The binder, a nanobody, covers a patch of a BLUF domain-containing protein from Comamonas odontotermitis made up mainly of a helix, a β-strand and the loop that joins them. All structures described here are models, and every effect on binding comes from calculation rather than experiment.

Target sequence: MLPPLHCLLYTSQIAPDLDIHQVGQIVKQARELNAIQGITGMLVFDGERFAQYVEGPAEAISPLATKLAVDARHRHFNPLLKQQLAGERRFASWAMGYSDSDMDALDIEALSSMESGRALEYFCTATTAIDSL

Starting binder sequence: QVQLQESGGGLVQPGGSLRLSCAASGRISSNYFMSWFRQAPGKEREFVAVAKKLNDIEFYADSVQGRFTVSRDDAKNTVYLQMNSLKPEDTAVYYCAIGRTVGRVEDYEYWGQGTQVTVSS

Predicted starting complex, target first:
């Protein structure tokens, strides 16, 4: 039996002085590191806000939550869910997506005010329509 | 309006333990985070630990992980910080804070006055 997985869902706001090229660099570094650590999930950026779901071993997920809370590249860190994963992974790899304001987009502001169970279901459903980068 | 009062600080030898309390007056929404910060002389105030009532969310700064434990007593409107295996570098004024988001000083709307913890070799 493999050890149980953990997951984290959060929203945040991009730091005022961080530009789009720096976001691209963050994504490149995160993709490689997450693959090494066995972290899968999706980071969504809408031009102002981030929403991210990650899943993986507890020893990878727990330190990540702490690092995100104090990371200067974003503000208003709002963890919505942090728990043992019930069942199998929801994502095959870690990827980034961009959300615009059309009807099929992930609404990060709405997500940030949802209760944990609804937030997770909404995130997972909404991201099926988002092209990964 | 919420007022916060920390207590339980003091002088302790390395390896010792202390339990800090933060009593809140007034009603606190279950969506708010209750956090501990600390400030050592000549340093900036830094995040230590956080708890959220609604979702049992808690996590800790790397420097205290495994040594400190946060807990809550909702009936008393109080949050605790149990500090074990204390080290001289844990010497600081410890602050309780409440905010809607987590991590940075500006995320927090209400602050206590602080309680001094001194770990002396």
């Amino acid at each position: 039996m493999l050890p149980p997985l953990h997951c984290l869902l959060y929203t945040s706001q991009i730091a005022p002085d961080l530009d789009i090229h720096q976001v691209g660099q963050i994504v490149k570094q995160a993709r490689e590191l997450n693959a090494i650590q066995g972290i899968t999930g999706m980071l969504v950026f809408d031009g102002e806000r981030f929403a991210q779901y990650v899943e993986g071993p507890a020893e990878a997920i727990s330190p990540l939550a702490t690092k995100l809370a104090v990371d200067a590249r974003h503000r208003h860190f709002n963890p919505l869910l942090k728990q043992q994963l019930a069942g199998e992974r929801r994502f095959a790899s870690w990827a980034m997506g961009y959300s615009d304001s059309d009807m099929d987009a992930l609404d990060i502001e709405a997500l940030s005010s949802m209760e944990s169970g609804r937030a997770l279901e909404y995130f997972c459903t909404a991201t099926t329509a988002i092209d990964s980068l | 309006q919420v007022q916060l009062q920390e207590s339980g600080g003091g002088l302790v030898q390395p390896g010792g333990s202390l339990r800090l309390s933060c009593a809140a007056s007034g009603r606190i929404s279950s969506n708010y985070f209750m956090s501990w910060f600390r400030q050592a002389p000549g340093k900036e105030r830094e995040f230590v630990a956080v708890a959220k009532k609604l979702n049992d969310i808690e996590f800790y700064a790397d420097s205290v992980q495994g040594r400190f434990t946060v807990s809550r007593d909702d009936a008393k409107n109080t949050v605790y910080l149990q500090m074990n295996s204390l080290k001289p570098e844990d010497t600081a004024v410890y602050y309780c804070a409440i905010g809607r988001t987590v991590g940075r000083v500006e995320d927090y709307e209400y602050w206590g006055q602080g309680t001094q913890v001194t770990v002396s070799s």

Residues are numbered sequentially along each chain, not by an antibody scheme. In the starting design, binder Phe33 (CDR1), Ile57 and Phe59 (CDR2) and Val102 (CDR3) gather around Pro79 of the target strand. Binder Thr101 lies against the preceding loop, and the backbone of binder Tyr60 hydrogen-bonds to Thr66 of the target helix. Each mutant is made from, and compared with, the current lead, which at first is this starting design.

Phe59Asn+Asp107Thr is a far poorer predicted binder. In the lead, binder Phe59 spans target Thr66, Ala69, Phe77 and Pro79, whereas Asp107 in CDR3 only grazes target His76. The mutant cannot be placed reliably on the target. Losing an aromatic ring from a largely nonpolar surface is the likelier cause, although the two substitutions are not separated here.

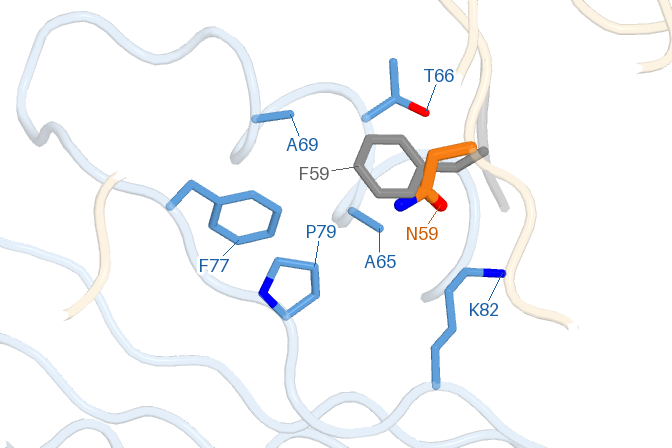
Phe59Asn overlaid on the lead's pose, with the old side chain gray, the new one orange, and target residues including Thr66, Ala69, Phe77 and Pro79 blue. Dashes in these pictures mark polar contacts in a single prediction; the description keeps to bonds found in a majority of the models.

Arg104Lys leaves predicted binding essentially unchanged and is not kept. The CDR3 arginine skims the target from Ala69 to Arg75, while the lysine retains the positive charge and hydrogen-bonds to the backbone of target Asp71 and His74. Binder Lys52 and Asn55 also gain hydrogen bonds. Such bonds may do little more than replace those made with water.

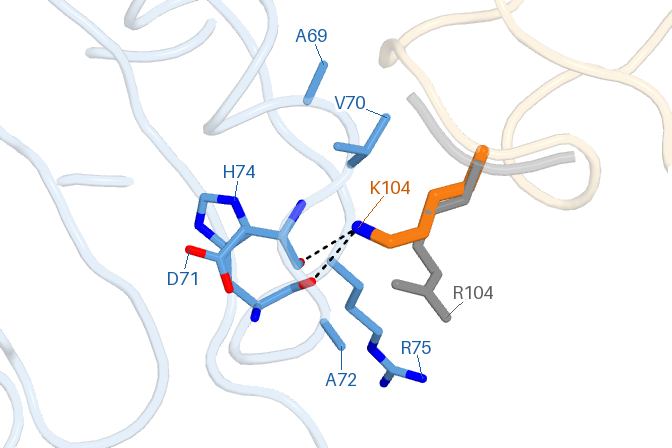
Arg104Lys beside target Asp71, His74 and their neighbours.

Asn55Gly ranks about the same, and the lead stands. Removing this CDR2 side chain eliminates hydrogen bonds to target Ser116 and the backbone of target Leu80, while binder Val102 gains contact with target Phe77. The asparagine's bonds therefore appear dispensable.

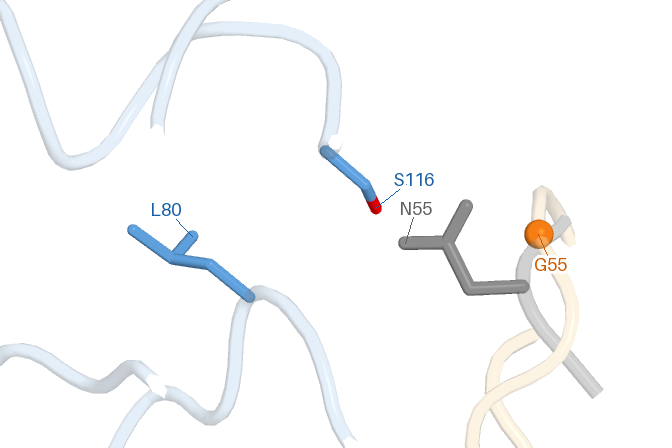
Asn55Gly with target Leu80 and Ser116.

Arg100Pro improves predicted binding and becomes the current lead. The CDR3 arginine only brushes target Asn78, and the proline has no persistent target contact, although binder Ile57 now reaches target Lys82. Proline restricts backbone rotation and may steady the adjacent binder residues Thr101 and Val102, but direct contacts at this position do not explain the gain.

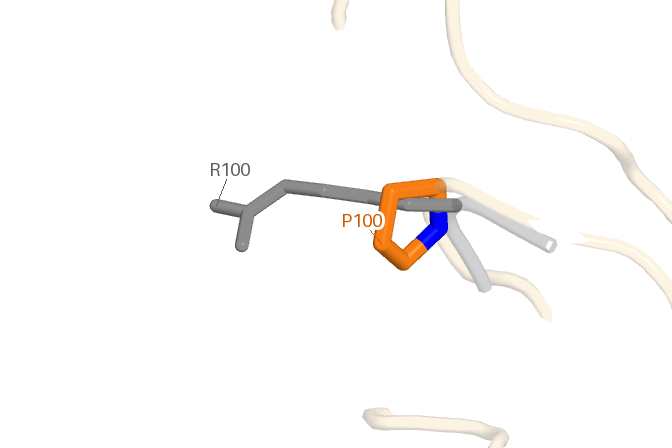
Arg100Pro, with no target residue near enough to draw.

With Phe59Lys, predicted binding is greatly reduced. The lead's CDR2 ring rests on target Ala65, Thr66, Ala69, Phe77, Pro79 and Lys82, and no dependable binding mode emerges with lysine. A flexible, charged side chain is probably a poor cover for this mostly nonpolar patch, particularly beside the like charge of target Lys82.

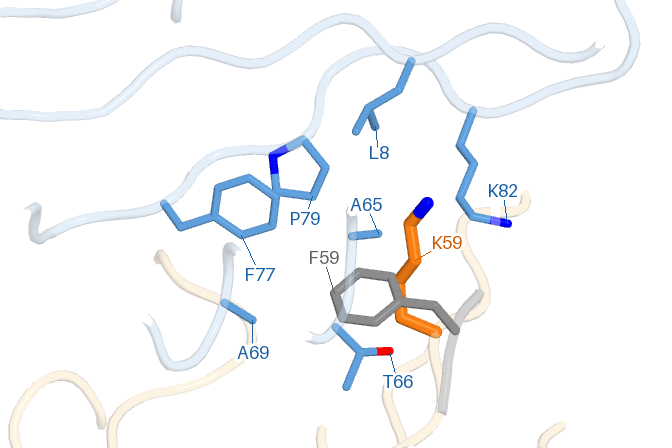
Phe59Lys overlaid on the lead's pose, among target residues including Ala65, Ala69, Phe77 and Lys82.

The predicted effect of Glu106His is negative. Neither side chain at this CDR3 position holds a steady target contact, and the mutant even gains hydrogen bonds from binder Lys52 to target Asn78 and from binder Asn55 to the target Met114 backbone. The contacts do not account for the decline. One possibility is the loss of a longer-range attraction between the glutamate and target Arg75.

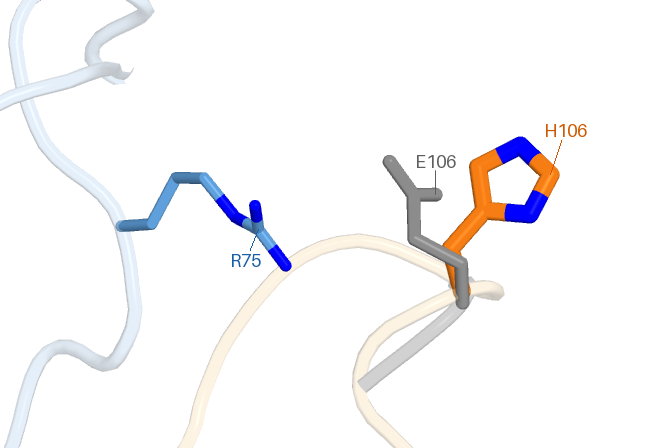
Glu106His with target Arg75.

Phe33Lys+Asp107Asn ranks far worse. In the lead, Phe33 of CDR1 lies against target Pro79 and binder Asp107 is at the edge of target His76; the mutant's placement is uncertain. Aromatic rings pack well against proline, so trading one for a charged chain is a plausible cause, but neutralising binder position 107 may contribute too.

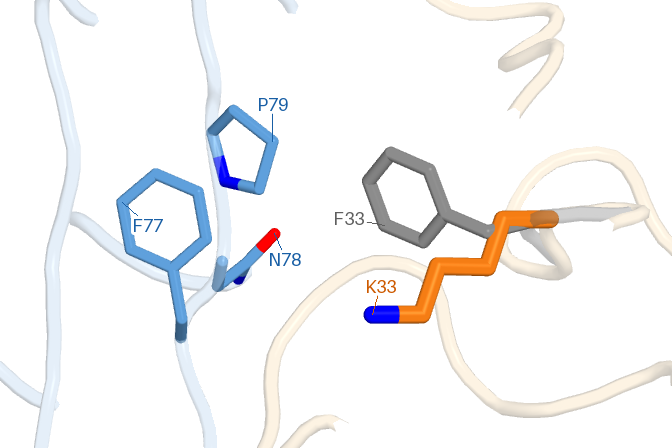
Phe33Lys overlaid on the lead's pose, near target Phe77, Asn78 and Pro79.

Val102Met has a roughly neutral predicted effect and is not carried forward. Like valine, the methionine in CDR3 touches target Phe77 and Pro79, but the main-chain hydrogen bond with target Phe77 is lost. Binder Lys52 and Asn55 gain hydrogen bonds, while binder Ile57 and Phe59 lose contact with target Lys82 and Thr66, respectively. The longer hydrophobic chain seems to be accommodated through changes that offset one another.

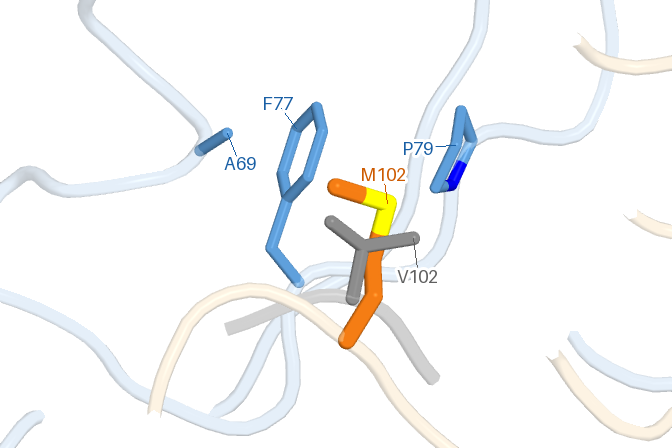
Val102Met with target Ala69, Phe77 and Pro79.

Phe33Tyr is a poorer predicted binder. The CDR1 ring stays on target Pro79, and the tyrosine adds hydrogen bonds to target Asn78 and the Pro79 backbone. Binder Asn55 gains contacts with target Met114 to Ser116, while binder Ile57 loses target Lys82. The new bonds may not repay the cost of stripping water from the hydroxyl and making room for it.

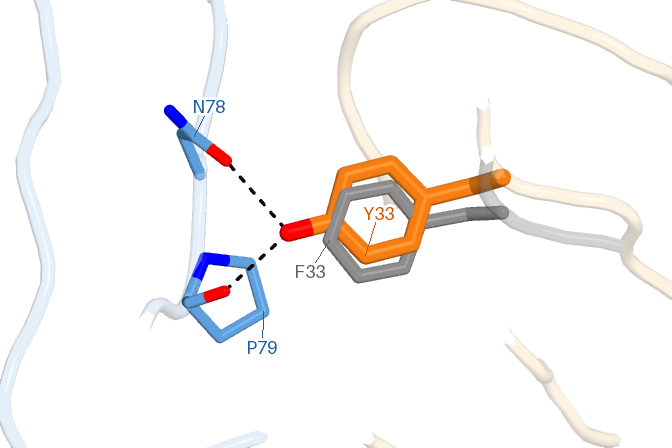
Phe33Tyr beside target Asn78 and Pro79.

Phe59His has a strongly negative predicted effect. The phenylalanine in CDR2 bridges the target helix and strand, whereas the histidine mutant has no well-defined position on the target. Histidine is also flat and aromatic, but it is smaller and more polar, which suggests that a ring alone is not enough at this site.

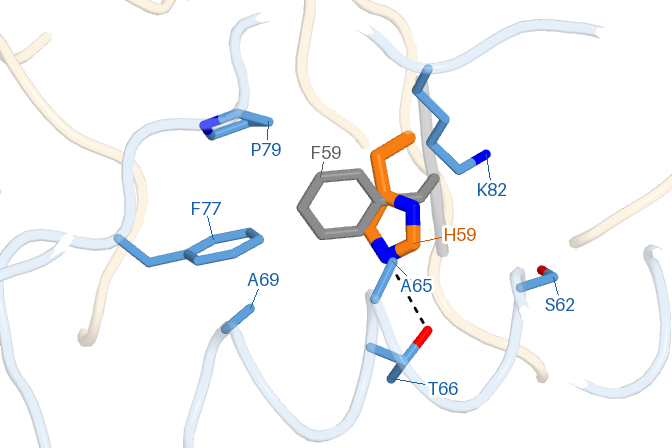
Phe59His among target residues including Ala65, Thr66, Ala69 and Phe77.

For Thr101Leu+Gly103Tyr, predicted binding is sharply reduced. In the lead, binder Thr101 rests on target His76 and binder Gly103 just reaches target Ala69; the mutant yields no trustworthy complex. Both substitutions add bulk around binder Val102, whose backbone pairs with target Phe77. Crowding, or the loss of glycine's conformational freedom, could disrupt this close approach, though neither substitution can be singled out.

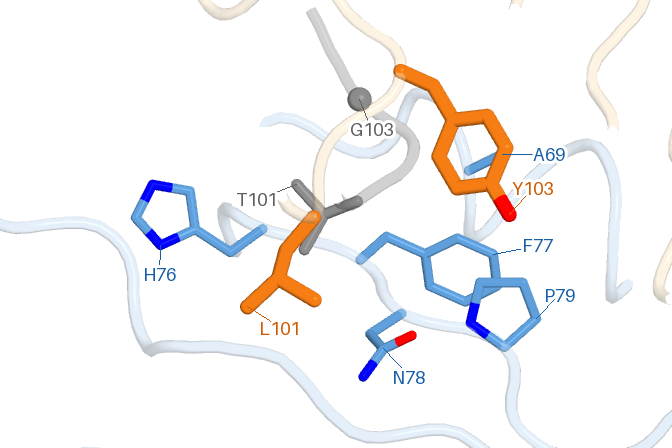
Thr101Leu+Gly103Tyr with target Ala69 and His76 to Pro79.

Ile28Thr+Asp107Glu is a better predicted binder, and both substitutions join Arg100Pro in the current lead. Position 28 in CDR1 has no lasting target contact before or after. In CDR3, where aspartate hardly reaches target His76, the longer glutamate lies along target Arg75 and hydrogen-bonds to the His76 backbone. Binder Arg104 gains contact with target Val70, while binder Ile57 and Val102 lose target Lys82 and Pro79, respectively. Better reach toward a basic loop is a reasonable explanation, but the glutamate is not tested alone.

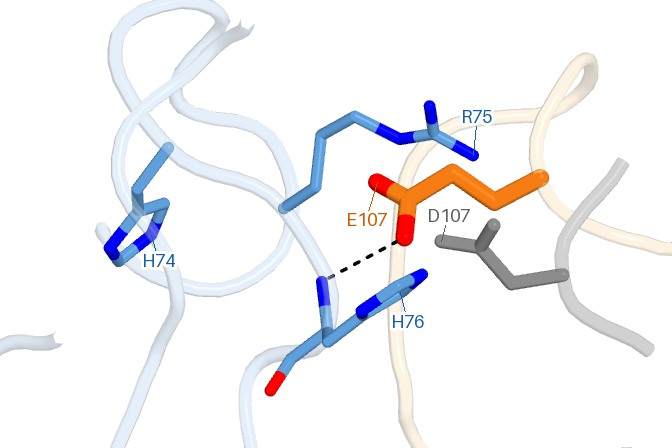
Asp107Glu beside target His74, Arg75 and His76.

Glu106Asp ranks about level with the current lead and is not adopted. The CDR3 glutamate has no stable partner, whereas the aspartate forms a salt bridge with target Arg75, and binder Phe59 regains target Pro79. Taken with Glu106His, this suggests that a negative charge here matters more than a particular ion pair.

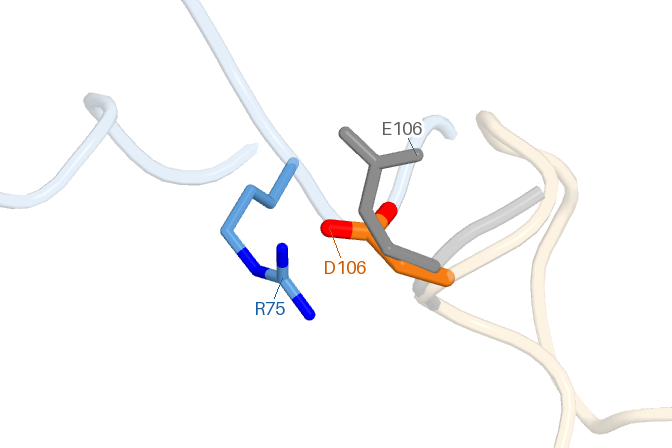
Glu106Asp with target Arg75.

Phe59Asp is a much poorer predicted binder. The lead's CDR2 ring covers target Ala65, Thr66, Ala69, Phe77 and Lys82, and with aspartate the binder cannot be positioned with confidence. Any attraction to target Lys82 is presumably outweighed by the lost packing and the cost of burying a carboxylate.

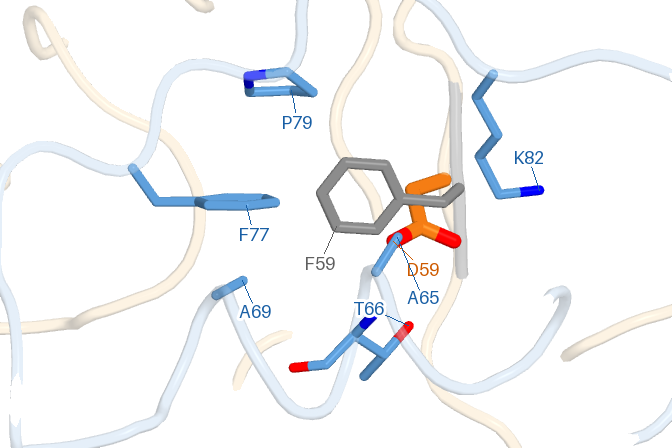
Phe59Asp overlaid on the lead's pose, among target residues including Thr66, Ala69, Phe77 and Lys82.

Predicted binding is effectively unchanged by Glu109Asp, so the lead is retained. Neither acid at this CDR3 position engages the target steadily, and the only new contact is between binder Asn55 and target Leu80. This fits a conservative change outside the contact surface.

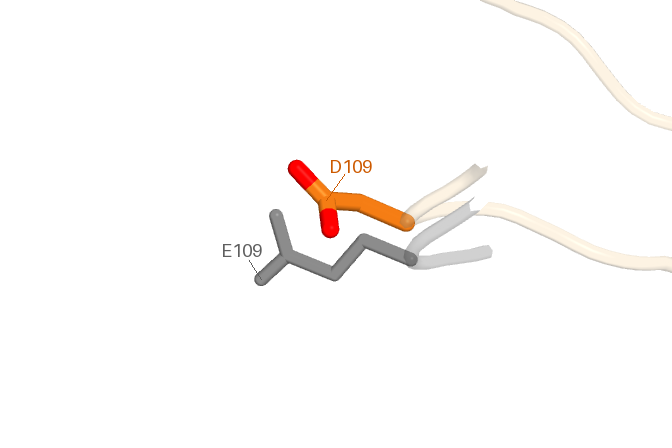
Glu109Asp, with no target residue close enough to show.

Ile57Phe ranks far worse. The CDR2 isoleucine sits against target Pro79 and Leu81. Phenylalanine keeps both contacts and adds target Lys82, and binder Val102 regains target Pro79, so lost contacts are not the explanation. The large, rigid ring may fit the strand less well than the compact, branched isoleucine.

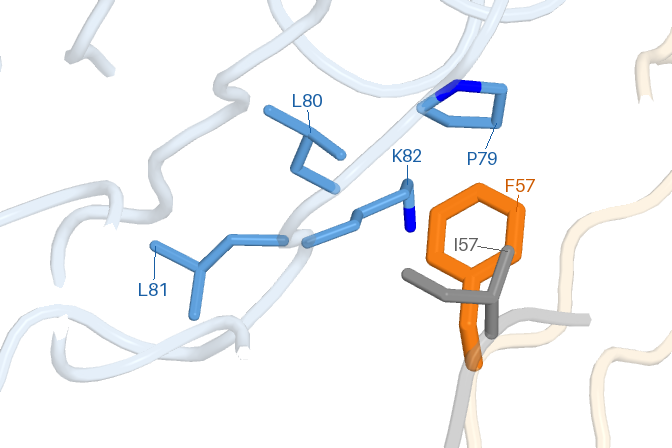
Ile57Phe along target Pro79, Leu80, Leu81 and Lys82.

The predicted effect of Lys53Leu is positive, making this mutant the current lead. Neither residue at this CDR2 position makes sustained contact with the target, and binder Val102 loses its packing against target Phe77, so the contacts leave the gain unexplained. Leucine might favour a suitable loop conformation, or removing a positive charge might ease the approach to a site bearing target Arg75 and Lys82.

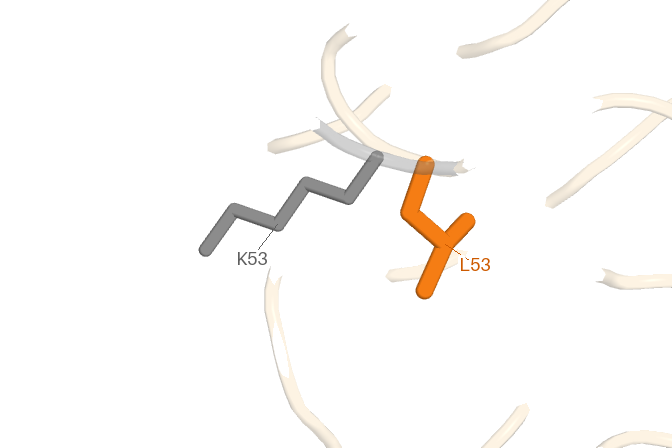
Lys53Leu, with no target residue near enough to appear.

Phe59Gln greatly reduces predicted binding. The glutamine in CDR2 still touches target Ala65 and Lys82 but loses the ring's contacts with target Thr66, Ala69 and Phe77, and binder Thr101 also parts from target Phe77. The polar amide appears to reach the rim of the patch without covering its nonpolar centre.

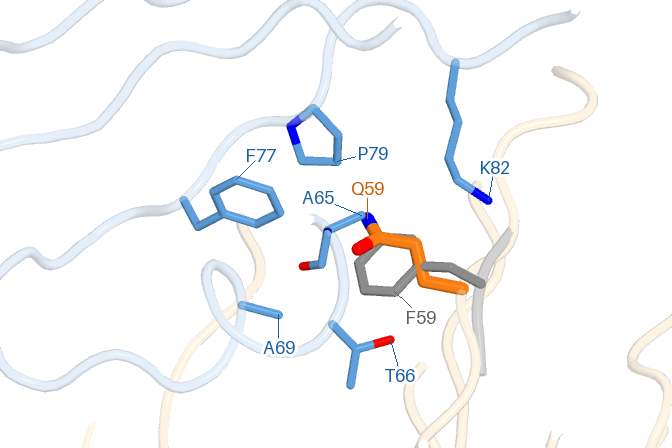
Phe59Gln with target Ala65, Thr66, Ala69, Phe77, Pro79 and Lys82.

The best design overall carries Ile28Thr+Lys53Leu+Arg100Pro+Asp107Glu. It is a far better predicted binder than the starting design, and its interface is modelled with confidence.

Final binder sequence: QVQLQESGGGLVQPGGSLRLSCAASGRTSSNYFMSWFRQAPGKEREFVAVAKLLNDIEFYADSVQGRFTVSRDDAKNTVYLQMNSLKPEDTAVYYCAIGPTVGRVEEYEYWGQGTQVTVSS

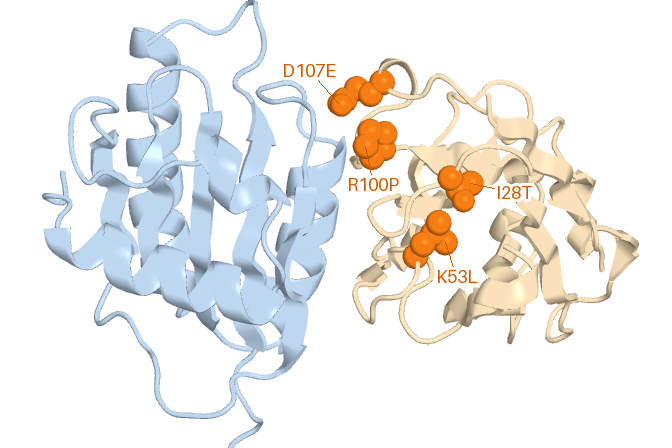
The final complex, with the target pale blue, the binder pale orange and the side chains that differ from the start as orange spheres.

For this target, the predictions favour a closely fitted hydrophobic centre. The clearest requirement is phenylalanine at binder position 59, covering target Ala65, Thr66, Ala69, Phe77 and Lys82; every mutant with a polar or charged residue there ranks far worse. Against target Pro79 and its strand, phenylalanine is preferred to tyrosine at binder position 33, and isoleucine is strongly preferred to phenylalanine at 57. The binder framework adds Phe47 against target Thr66 and Val70, and a backbone hydrogen bond from Tyr60 to target Thr66.

Along the target loop, the predictions favour a compact CDR3 segment, with small residues at binder positions 101 and 103 flanking a hydrophobic residue at 102, where valine pairs its backbone with target Phe77. They also favour acidic side chains near target Arg75: either acid at binder position 106, and probably glutamate at 107. Proline at binder position 100 and leucine at 53, each replacing a basic residue, improve predicted binding without steady contacts of their own. The changes to avoid are polarity in the hydrophobic centre and extra bulk at binder position 57 or at 101 and 103 together, and an added hydrogen bond or salt bridge is not by itself a sign of better predicted binding.